Mutational analysis of a minibinder against a plasmid stabilization protein

The target was a plasmid stabilization protein from Neisseriaceae.

Target sequence: MKIIWSGQASEQLDKLLDARKDFAGMYSAQKAFQEIERLLDLAASQPYMGKPGMVENTRELYPLRYRIVYTVSEKHLTVVAVLPQWQKWPDE

Starting minibinder sequence: MKDYASISEVIEVANEIKKPGESEKSFMRRLEKKLHERHPDVDKSGITAIGVRLIARWLVEEDQ

Predicted starting complex, target first:
Amino acid sequence: MKIIWSGQASEQLDKLLDARKDFAGMYSAQKAFQEIERLLDLAASQPYMGKPGMVENTRELYPLRYRIVYTVSEKHLTVVAVLPQWQKWPDE
Amino acid sequence: MKDYASISEVIEVANEIKKPGESEKSFMRRLEKKLHERHPDVDKSGITAIGVRLIARWLVEEDQ
Repeated sequence: MKIIWSGQASEQLDKLLDARKDFAGMYSAQKAFQEIERLLDLAASQPYMGKPGMVENTRELYPLRYRIVYTVSEKHLTVVAVLPQWQKWPDE
Repeated sequence: MKDYASISEVIEVANEIKKPGESEKSFMRRLEKKLHERHPDVDKSGITAIGVRLIARWLVEEDQ
């Protein structure tokens, strides 16, 4: 199953990992990036492994205190948001 | 099967081609070109594109 990233989710990941690099160092940020990639690749093979999200037809994964929100179609897993675990989504 | 460079590959290639004193913008362009040669169908909106931006930024920042 192919993984697609929304523009919003891409920007969110950029900001979160850049912040992680600043407070925890480049190695920590690189490892977090690789873990997110690994978990999403696993979800692409088992799309229902994520928990049902608050938004209809979404599922969520929680690597390393991040919250990854995705949707699933017949052909694609689409990442729609990447947030700190404690942040509300969708934003008000 | 892989249409994309993994983040591990982005990191490895970035470290291989990095030049002292190169701007972030110049480095990112060279990294994109190098990865594209290996993966002609790289999706610029996917995780590889995010990786190119972040890894290039971080390596240039550490150089300074």

All structures described here, and all gains, losses and unchanged outcomes, were estimated by computation rather than measured.

1. The first candidate introduced I47N+I50Y+W58H into helix 3 of the starting design, the initial parent. Ile47 had contacted target Trp5, Phe33 and Glu37, and Ile50 target Trp5, Ser10, Leu13 and Phe33. Trp58 had rested against target Leu17, Lys21, Met26, Ala29 and Gln30 and hydrogen-bonded to Asp18. Predicted affinity decreased sharply. No reliable binding mode emerged, perhaps because several largely nonpolar contacts were made more polar at once.

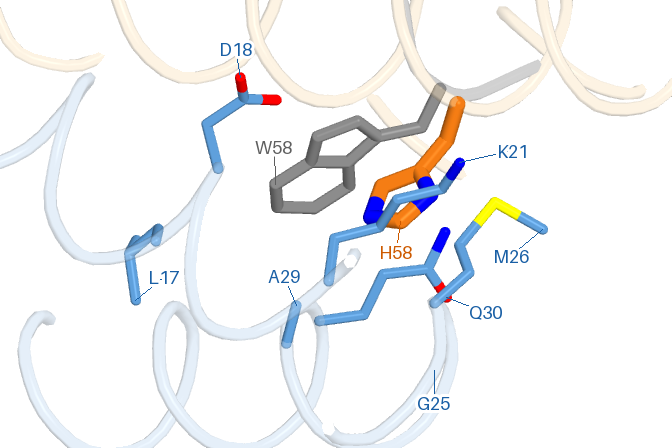
W58H overlaid on the parent's pose near target Leu17, Asp18, Lys21 and Met26, with the old side chain gray, the new one orange and target residues blue. Here and below, any dashes link polar atoms that lie close in one sampled model; the text counts only contacts that most of the models share.

2. I7M+I50Q+G51W altered Ile50 again, along with Gly51, which grazed target Phe33. Ile7, in helix 1, had packed against target Phe33, Gln34 and Glu37, its backbone hydrogen-bonding to Glu37. The candidate was predicted to bind far worse and could not be placed with confidence. Glutamine may have suited the nonpolar patch poorly, and tryptophan may have lacked room.

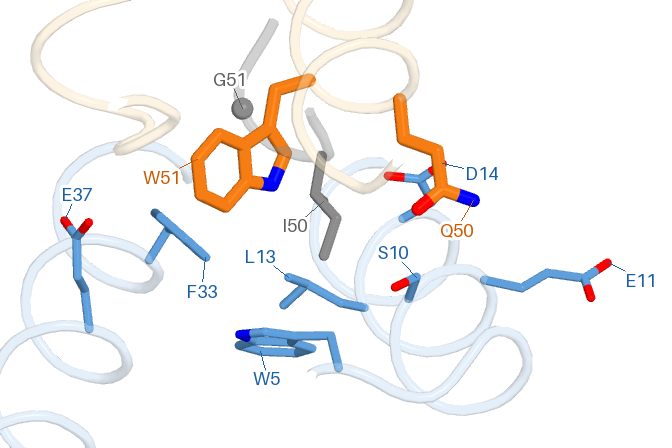
I50Q+G51W beside target Trp5, Leu13 and Phe33.

3. In A5V+S8N+S45E, loop residue Ala5 had no consistent partner, Ser8 of helix 1 had hydrogen-bonded to target Gln34, and loop residue Ser45 had brushed target Trp5. Predicted affinity increased, and this candidate became the parent. Asn8 kept the hydrogen bond and added packing on Gln34, Val5 lightly touched target Glu37, and Glu45 made no lasting contact. Binder Tyr4 gained packing on target Glu37 and Asp41, while Ile55 and Trp58 lost theirs on target Gln30. The new Asn8 and Tyr4 contacts may have contributed, although no mutation was tested alone.

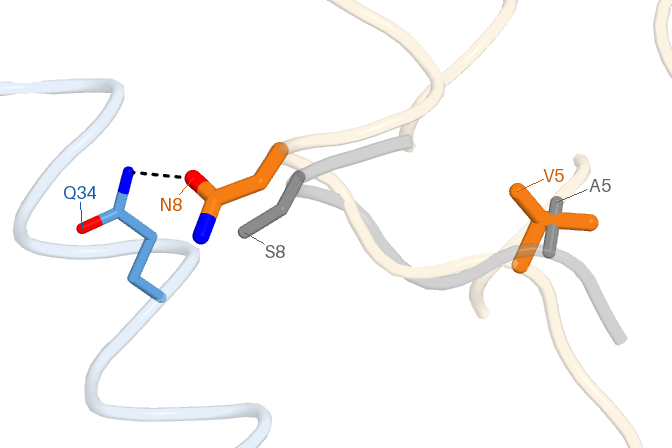
A5V+S8N shown with target Gln34.

4. S6P+I7V+I47Q changed loop residue Ser6, marginally in contact with target Glu37, as well as Ile7 and Ile47, which both lay against target Phe33. A large decrease in predicted affinity followed. Pro6 and Val7 preserved their predecessors' contacts, whereas Gln47 left Phe33 and only skimmed target Ile3, Ile4 and Trp5. Lost hydrophobic packing at position 47 was a plausible cause.

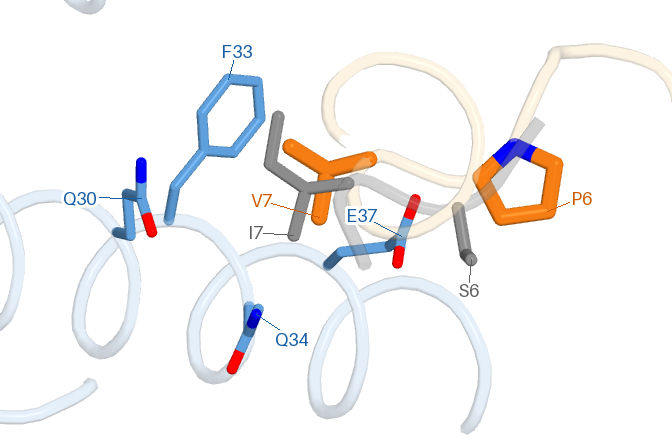
S6P+I7V near target Phe33, Gln34 and Glu37.

5. D3E+I47F+G51Y replaced loop residue Asp3, which grazed target Lys2, together with Ile47 on target Trp5 and Phe33 and Gly51 beside Phe33. This candidate was predicted to bind much worse. Phe47 kept Trp5 but exchanged Phe33 for target Ile36, Glu37 and Leu40. Tyr51 packed on Phe33 and hydrogen-bonded to Glu37, while binder Leu54 lost target Leu17. Despite the added contacts, the larger rings may have disturbed the seating of helix 3.

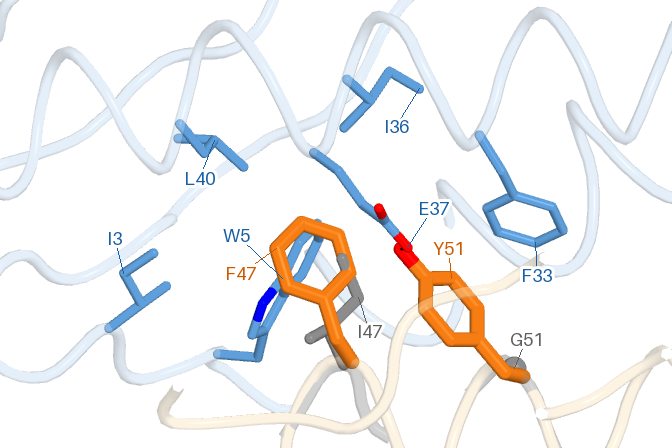
I47F+G51Y among target Trp5, Phe33, Ile36, Glu37 and Leu40.

6. Y4H+I7R+I50Y replaced loop residue Tyr4, which packed on target Glu37 and Asp41 and hydrogen-bonded to the latter, plus Ile7 on target Phe33 and Ile50 on target Trp5. Predicted affinity fell steeply, and the arrangement of the complex was uncertain. Although arginine could in principle pair with Glu37, burying its charge against Phe33 may have been costly.

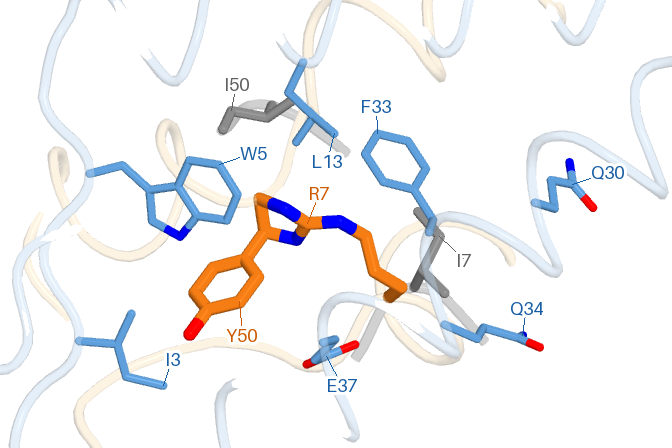
I7R+I50Y with target Trp5, Leu13, Phe33 and Glu37.

7. I7V+I47D+I50W exchanged the isoleucines that together covered target Trp5 and Phe33. The result was a far lower predicted affinity, with no dependable model of the complex. Aspartate probably fitted poorly against aromatic rings near target Glu37, and tryptophan may have been too large for position 50.

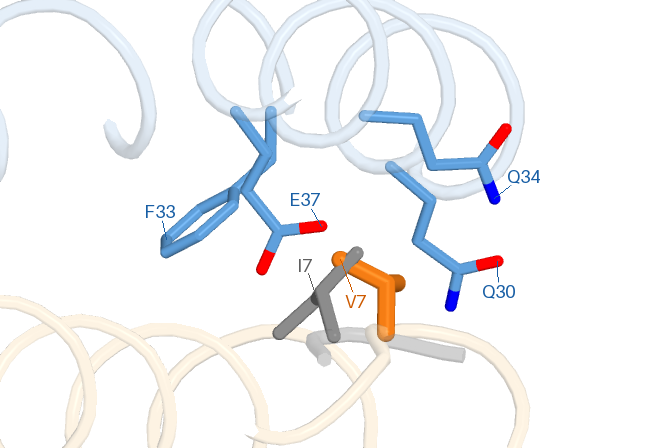
I7V superimposed on the parent's pose, beside target Phe33, Gln34 and Glu37.

8. Y4V+I7R+E62Y altered Tyr4 and Ile7, both against target Glu37, and Glu62 of helix 3, which only just reached target Met26. Binding was predicted to be much worse. New contacts could not be assigned reliably, but valine could not supply the Tyr4 side-chain hydrogen bond, and Arg7 may again have been poorly accommodated.

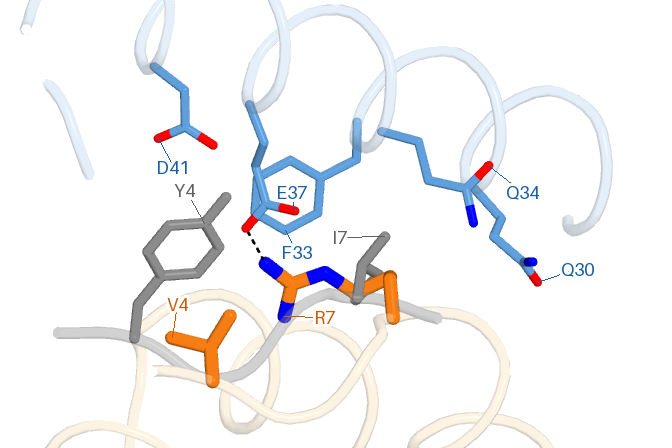
Y4V+I7R near target Phe33, Glu37 and Asp41.

9. S6P+V13T+I47L involved Ser6 at the edge of target Glu37, Val13 of helix 1, which had no regular target contact, and Ile47 on target Trp5 and Phe33. The candidate was predicted to bind better and was carried forward as the parent. Each new residue kept the previous contact pattern, and binder Asn8 lost its packing on target Gln34, so contacts did not explain the gain. Leucine may have fitted the rings better, or proline may have stiffened the loop, although it had not rescued candidate 4.

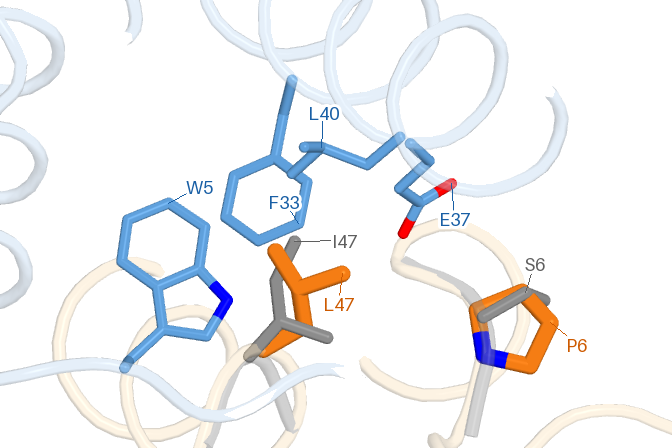
S6P+I47L with target Trp5, Phe33, Glu37 and Leu40.

10. P6I+R53E+L59D changed Pro6, which brushed target Glu37, and two helix 3 residues: Arg53, salt-bridged to target Asp14, and Leu59, resting on target Met26. Predicted affinity dropped markedly, and no well-defined pose was found. Glu53 would be expected to repel Asp14, and Asp59 to be a poor partner for methionine.

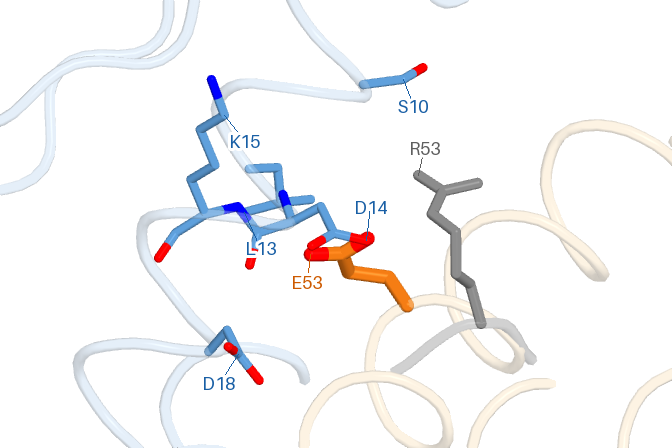
R53E overlaid on the parent's pose near target Ser10, Asp14 and Asp18.

11. K2L+N8F+W58N replaced binder Lys2, a loop residue salt-bridged to target Asp41, and Asn8, now hydrogen-bonded to target Gln30 and Gln34. Trp58 had covered target Leu17, Asp18, Lys21, Met26 and Ala29. The candidate was predicted to bind far worse. Its placement was unresolved, plausibly because polar pairings and the broad indole surface were removed together.

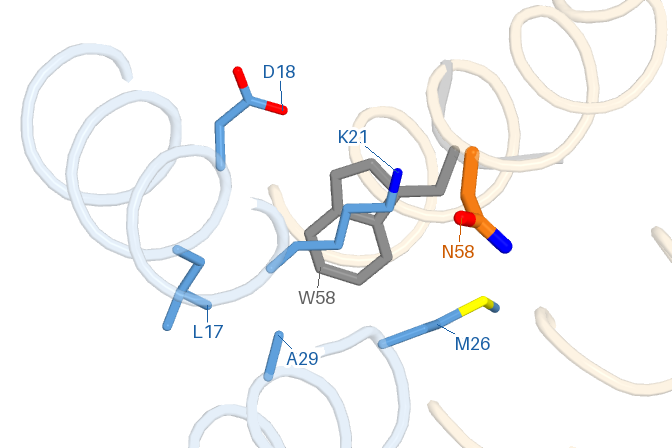
W58N laid onto the parent's pose, with target Leu17, Asp18, Lys21 and Met26.

12. N8L+I11V+L47I modified Asn8 at target Gln30 and Gln34, Ile11 of helix 1 on Gln30, and Leu47 on target Trp5 and Phe33. Predicted affinity was essentially unchanged, and the parent was retained. Leu8 packed on Gln34 in place of hydrogen bonding, while Val11 and Ile47 kept the earlier partners. The Asn8 hydrogen bonds therefore appeared replaceable, and either leucine or isoleucine seemed acceptable at position 47.

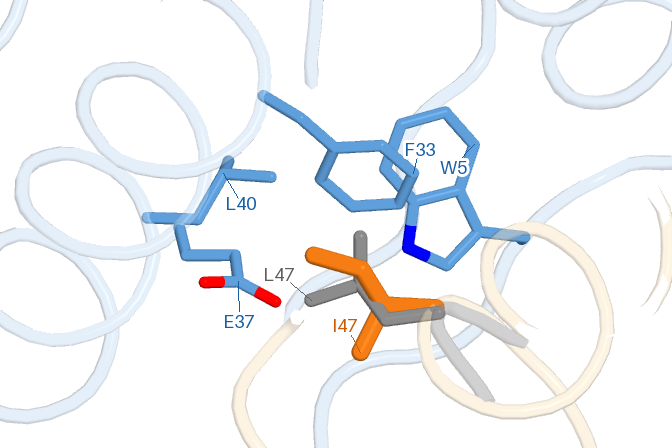
L47I beside target Trp5 and Phe33.

13. L47F+R53K+W58Y substituted Leu47 on target Trp5 and Phe33, Arg53 at target Asp14, and Trp58 in the patch around target Leu17 and Met26. Predicted affinity decreased greatly. Lys53 maintained the salt bridge, and Phe47 extended to target Ile36, Glu37 and Leu40. Tyr58 retained only target Lys21 and Met26, losing the Asp18 hydrogen bond, and binder Leu54 and Leu59 lost packing on Asp14 and Met26, respectively. Reduced coverage along helix 3 probably outweighed the added contacts.

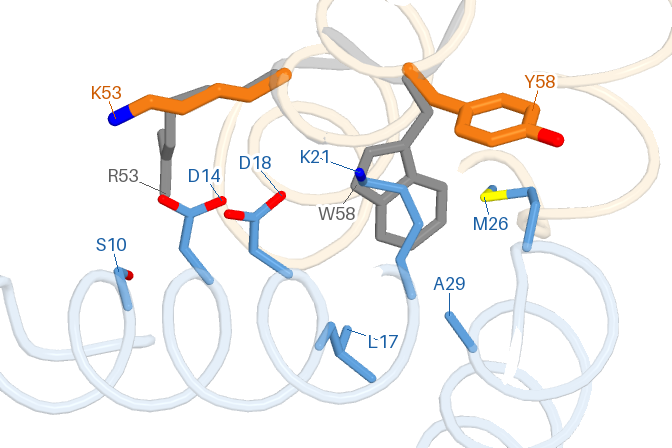
R53K+W58Y with target Asp14, Asp18, Lys21 and Met26.

14. L47E+G51W+E61D changed Leu47 and Gly51, both next to target Phe33, and Glu61 of helix 3, which formed a salt bridge with target Lys21 but lay near target Asp18 and Asp22. Much worse binding was predicted. Glu47 kept target Trp5 but sat close to the like-charged target Glu37, and Asp61 scarcely reached Lys21. Trp51 packed on target Phe33 and Gln34, while binder Ile7 lost its hold on Glu37. Repulsion, crowding and the lost salt bridge may all have contributed.

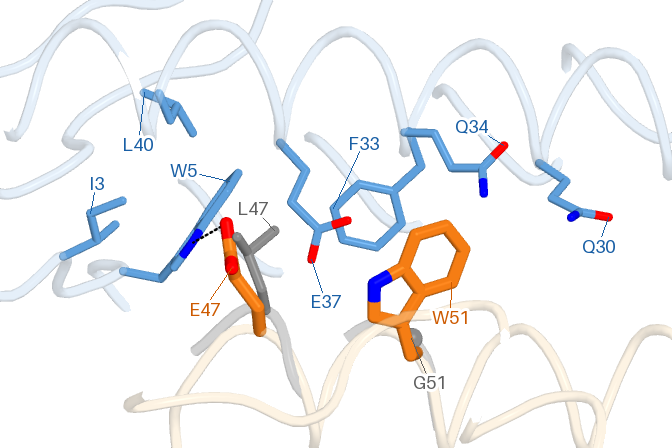
L47E+G51W among target Trp5, Phe33, Gln34 and Glu37.

15. N8A+I11V+L47Q revisited Asn8 and Ile11, which shared target Gln30, and Leu47 on target Trp5 and Phe33. The candidate showed a large decrease in predicted affinity. Ala8 and Val11 made only glancing contacts, Gln47 traded aromatic packing for a hydrogen bond to the Trp5 backbone, and binder Tyr4 left target Asp41. Since candidate 12 had tolerated I11V, the substitutions at positions 8 and 47 were the likelier causes.

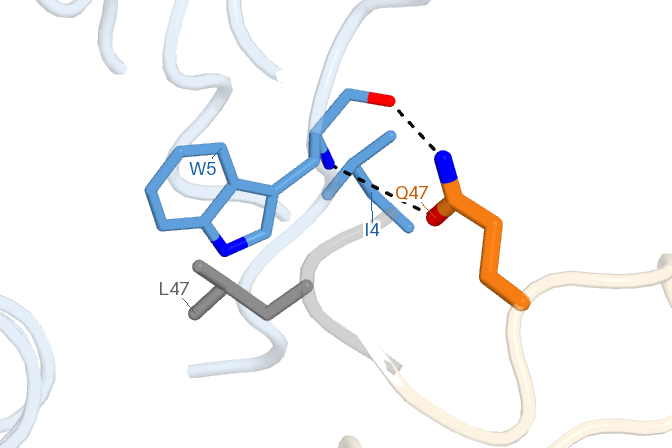
L47Q near target Ile4 and Trp5, with the parent laid onto the candidate's pose.

16. I7V+D43E+L47Q altered Ile7 and Leu47 on target Phe33, and loop residue Asp43, which was salt-bridged to target Lys2. It was predicted to bind much worse than the parent. Val7 preserved its contacts, but Glu43 lost the bridge and Gln47 again bonded to the backbone of target Trp5. Binder Tyr4 shifted from target Glu37 and Asp41 to target Ile3 and Trp5. These new interactions apparently did not compensate for those lost.

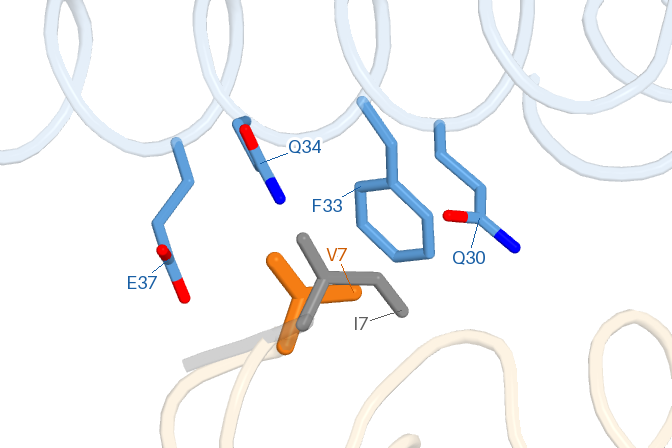
I7V beside target Gln30, Phe33, Gln34 and Glu37.

17. I7L+I11V+I50F replaced Ile7 on target Phe33, Gln34 and Glu37, Ile11 on target Gln30, and Ile50 on target Trp5, Ser10, Leu13 and Phe33. Predicted affinity decreased, though less severely than in the other losses. Phe50 kept the same partners, Leu7 moved its packing from Glu37 to Gln30 while retaining the backbone hydrogen bond, and Val11 hardly reached Gln30. Binder Tyr4 and Asn8 lost hydrogen bonds to target Asp41 and Gln30, respectively. Keeping the side chains hydrophobic may have limited the cost of changing their shapes.

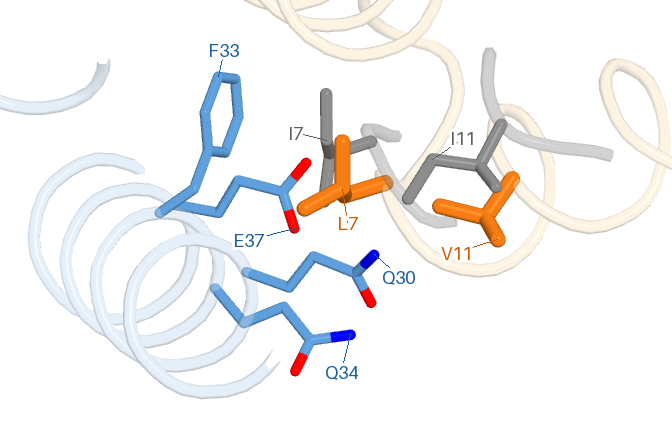
I7L+I11V with target Gln30, Phe33, Gln34 and Glu37.

The best design overall was candidate 9, which carried A5V+S6P+S8N+V13T+S45E+I47L relative to the start. It was predicted to bind better than the starting design, and its interface was modelled with confidence.

Final sequence: MKDYVPINEVIETANEIKKPGESEKSFMRRLEKKLHERHPDVDKEGLTAIGVRLIARWLVEEDQ

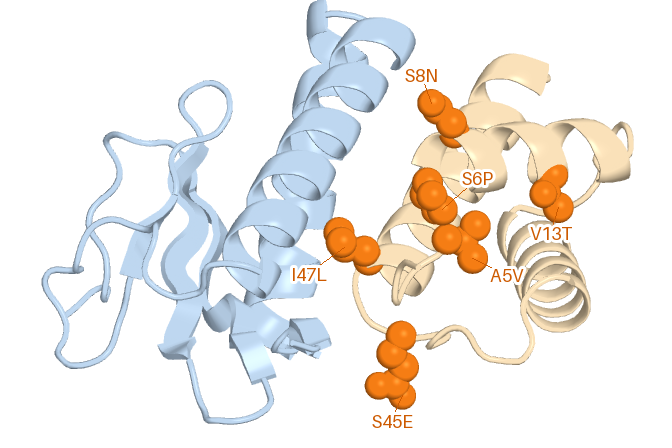
The whole final complex, with the target pale blue, the binder pale orange and the side chains that differ from the start as orange spheres.

The predictions favored medium-sized aliphatic side chains around target Trp5 and Phe33: isoleucine at binder positions 7 and 50, and leucine or isoleucine at 47, with glycine retained at 51. Further along helix 3, they favored keeping Leu54 against target Leu17 and Phe33, Leu59 against target Met26, and Trp58, which combined broad packing with a hydrogen bond to target Asp18.

Polar contacts bordered this core in the preferred model. Binder Arg53 and Arg57 paired with target Asp14, and Arg57 also with Asp18. Binder Lys2 and Tyr4 engaged target Asp41, while binder Asp43 and Glu61 paired with target Lys2 and Lys21, respectively. Facing target Gln30 and Gln34, position 8 accepted asparagine or leucine, and position 11 tolerated valine in one combination.

The predictions disfavored combinations with polar, acidic or aromatic residues at 47, bulky rings at 51, replacements for Ile7, Ile50 or Trp58, or acids facing target Asp14 and Met26. Because mutations were always made in groups, these preferences remained inferences, best supported where a pattern recurred, as at position 47.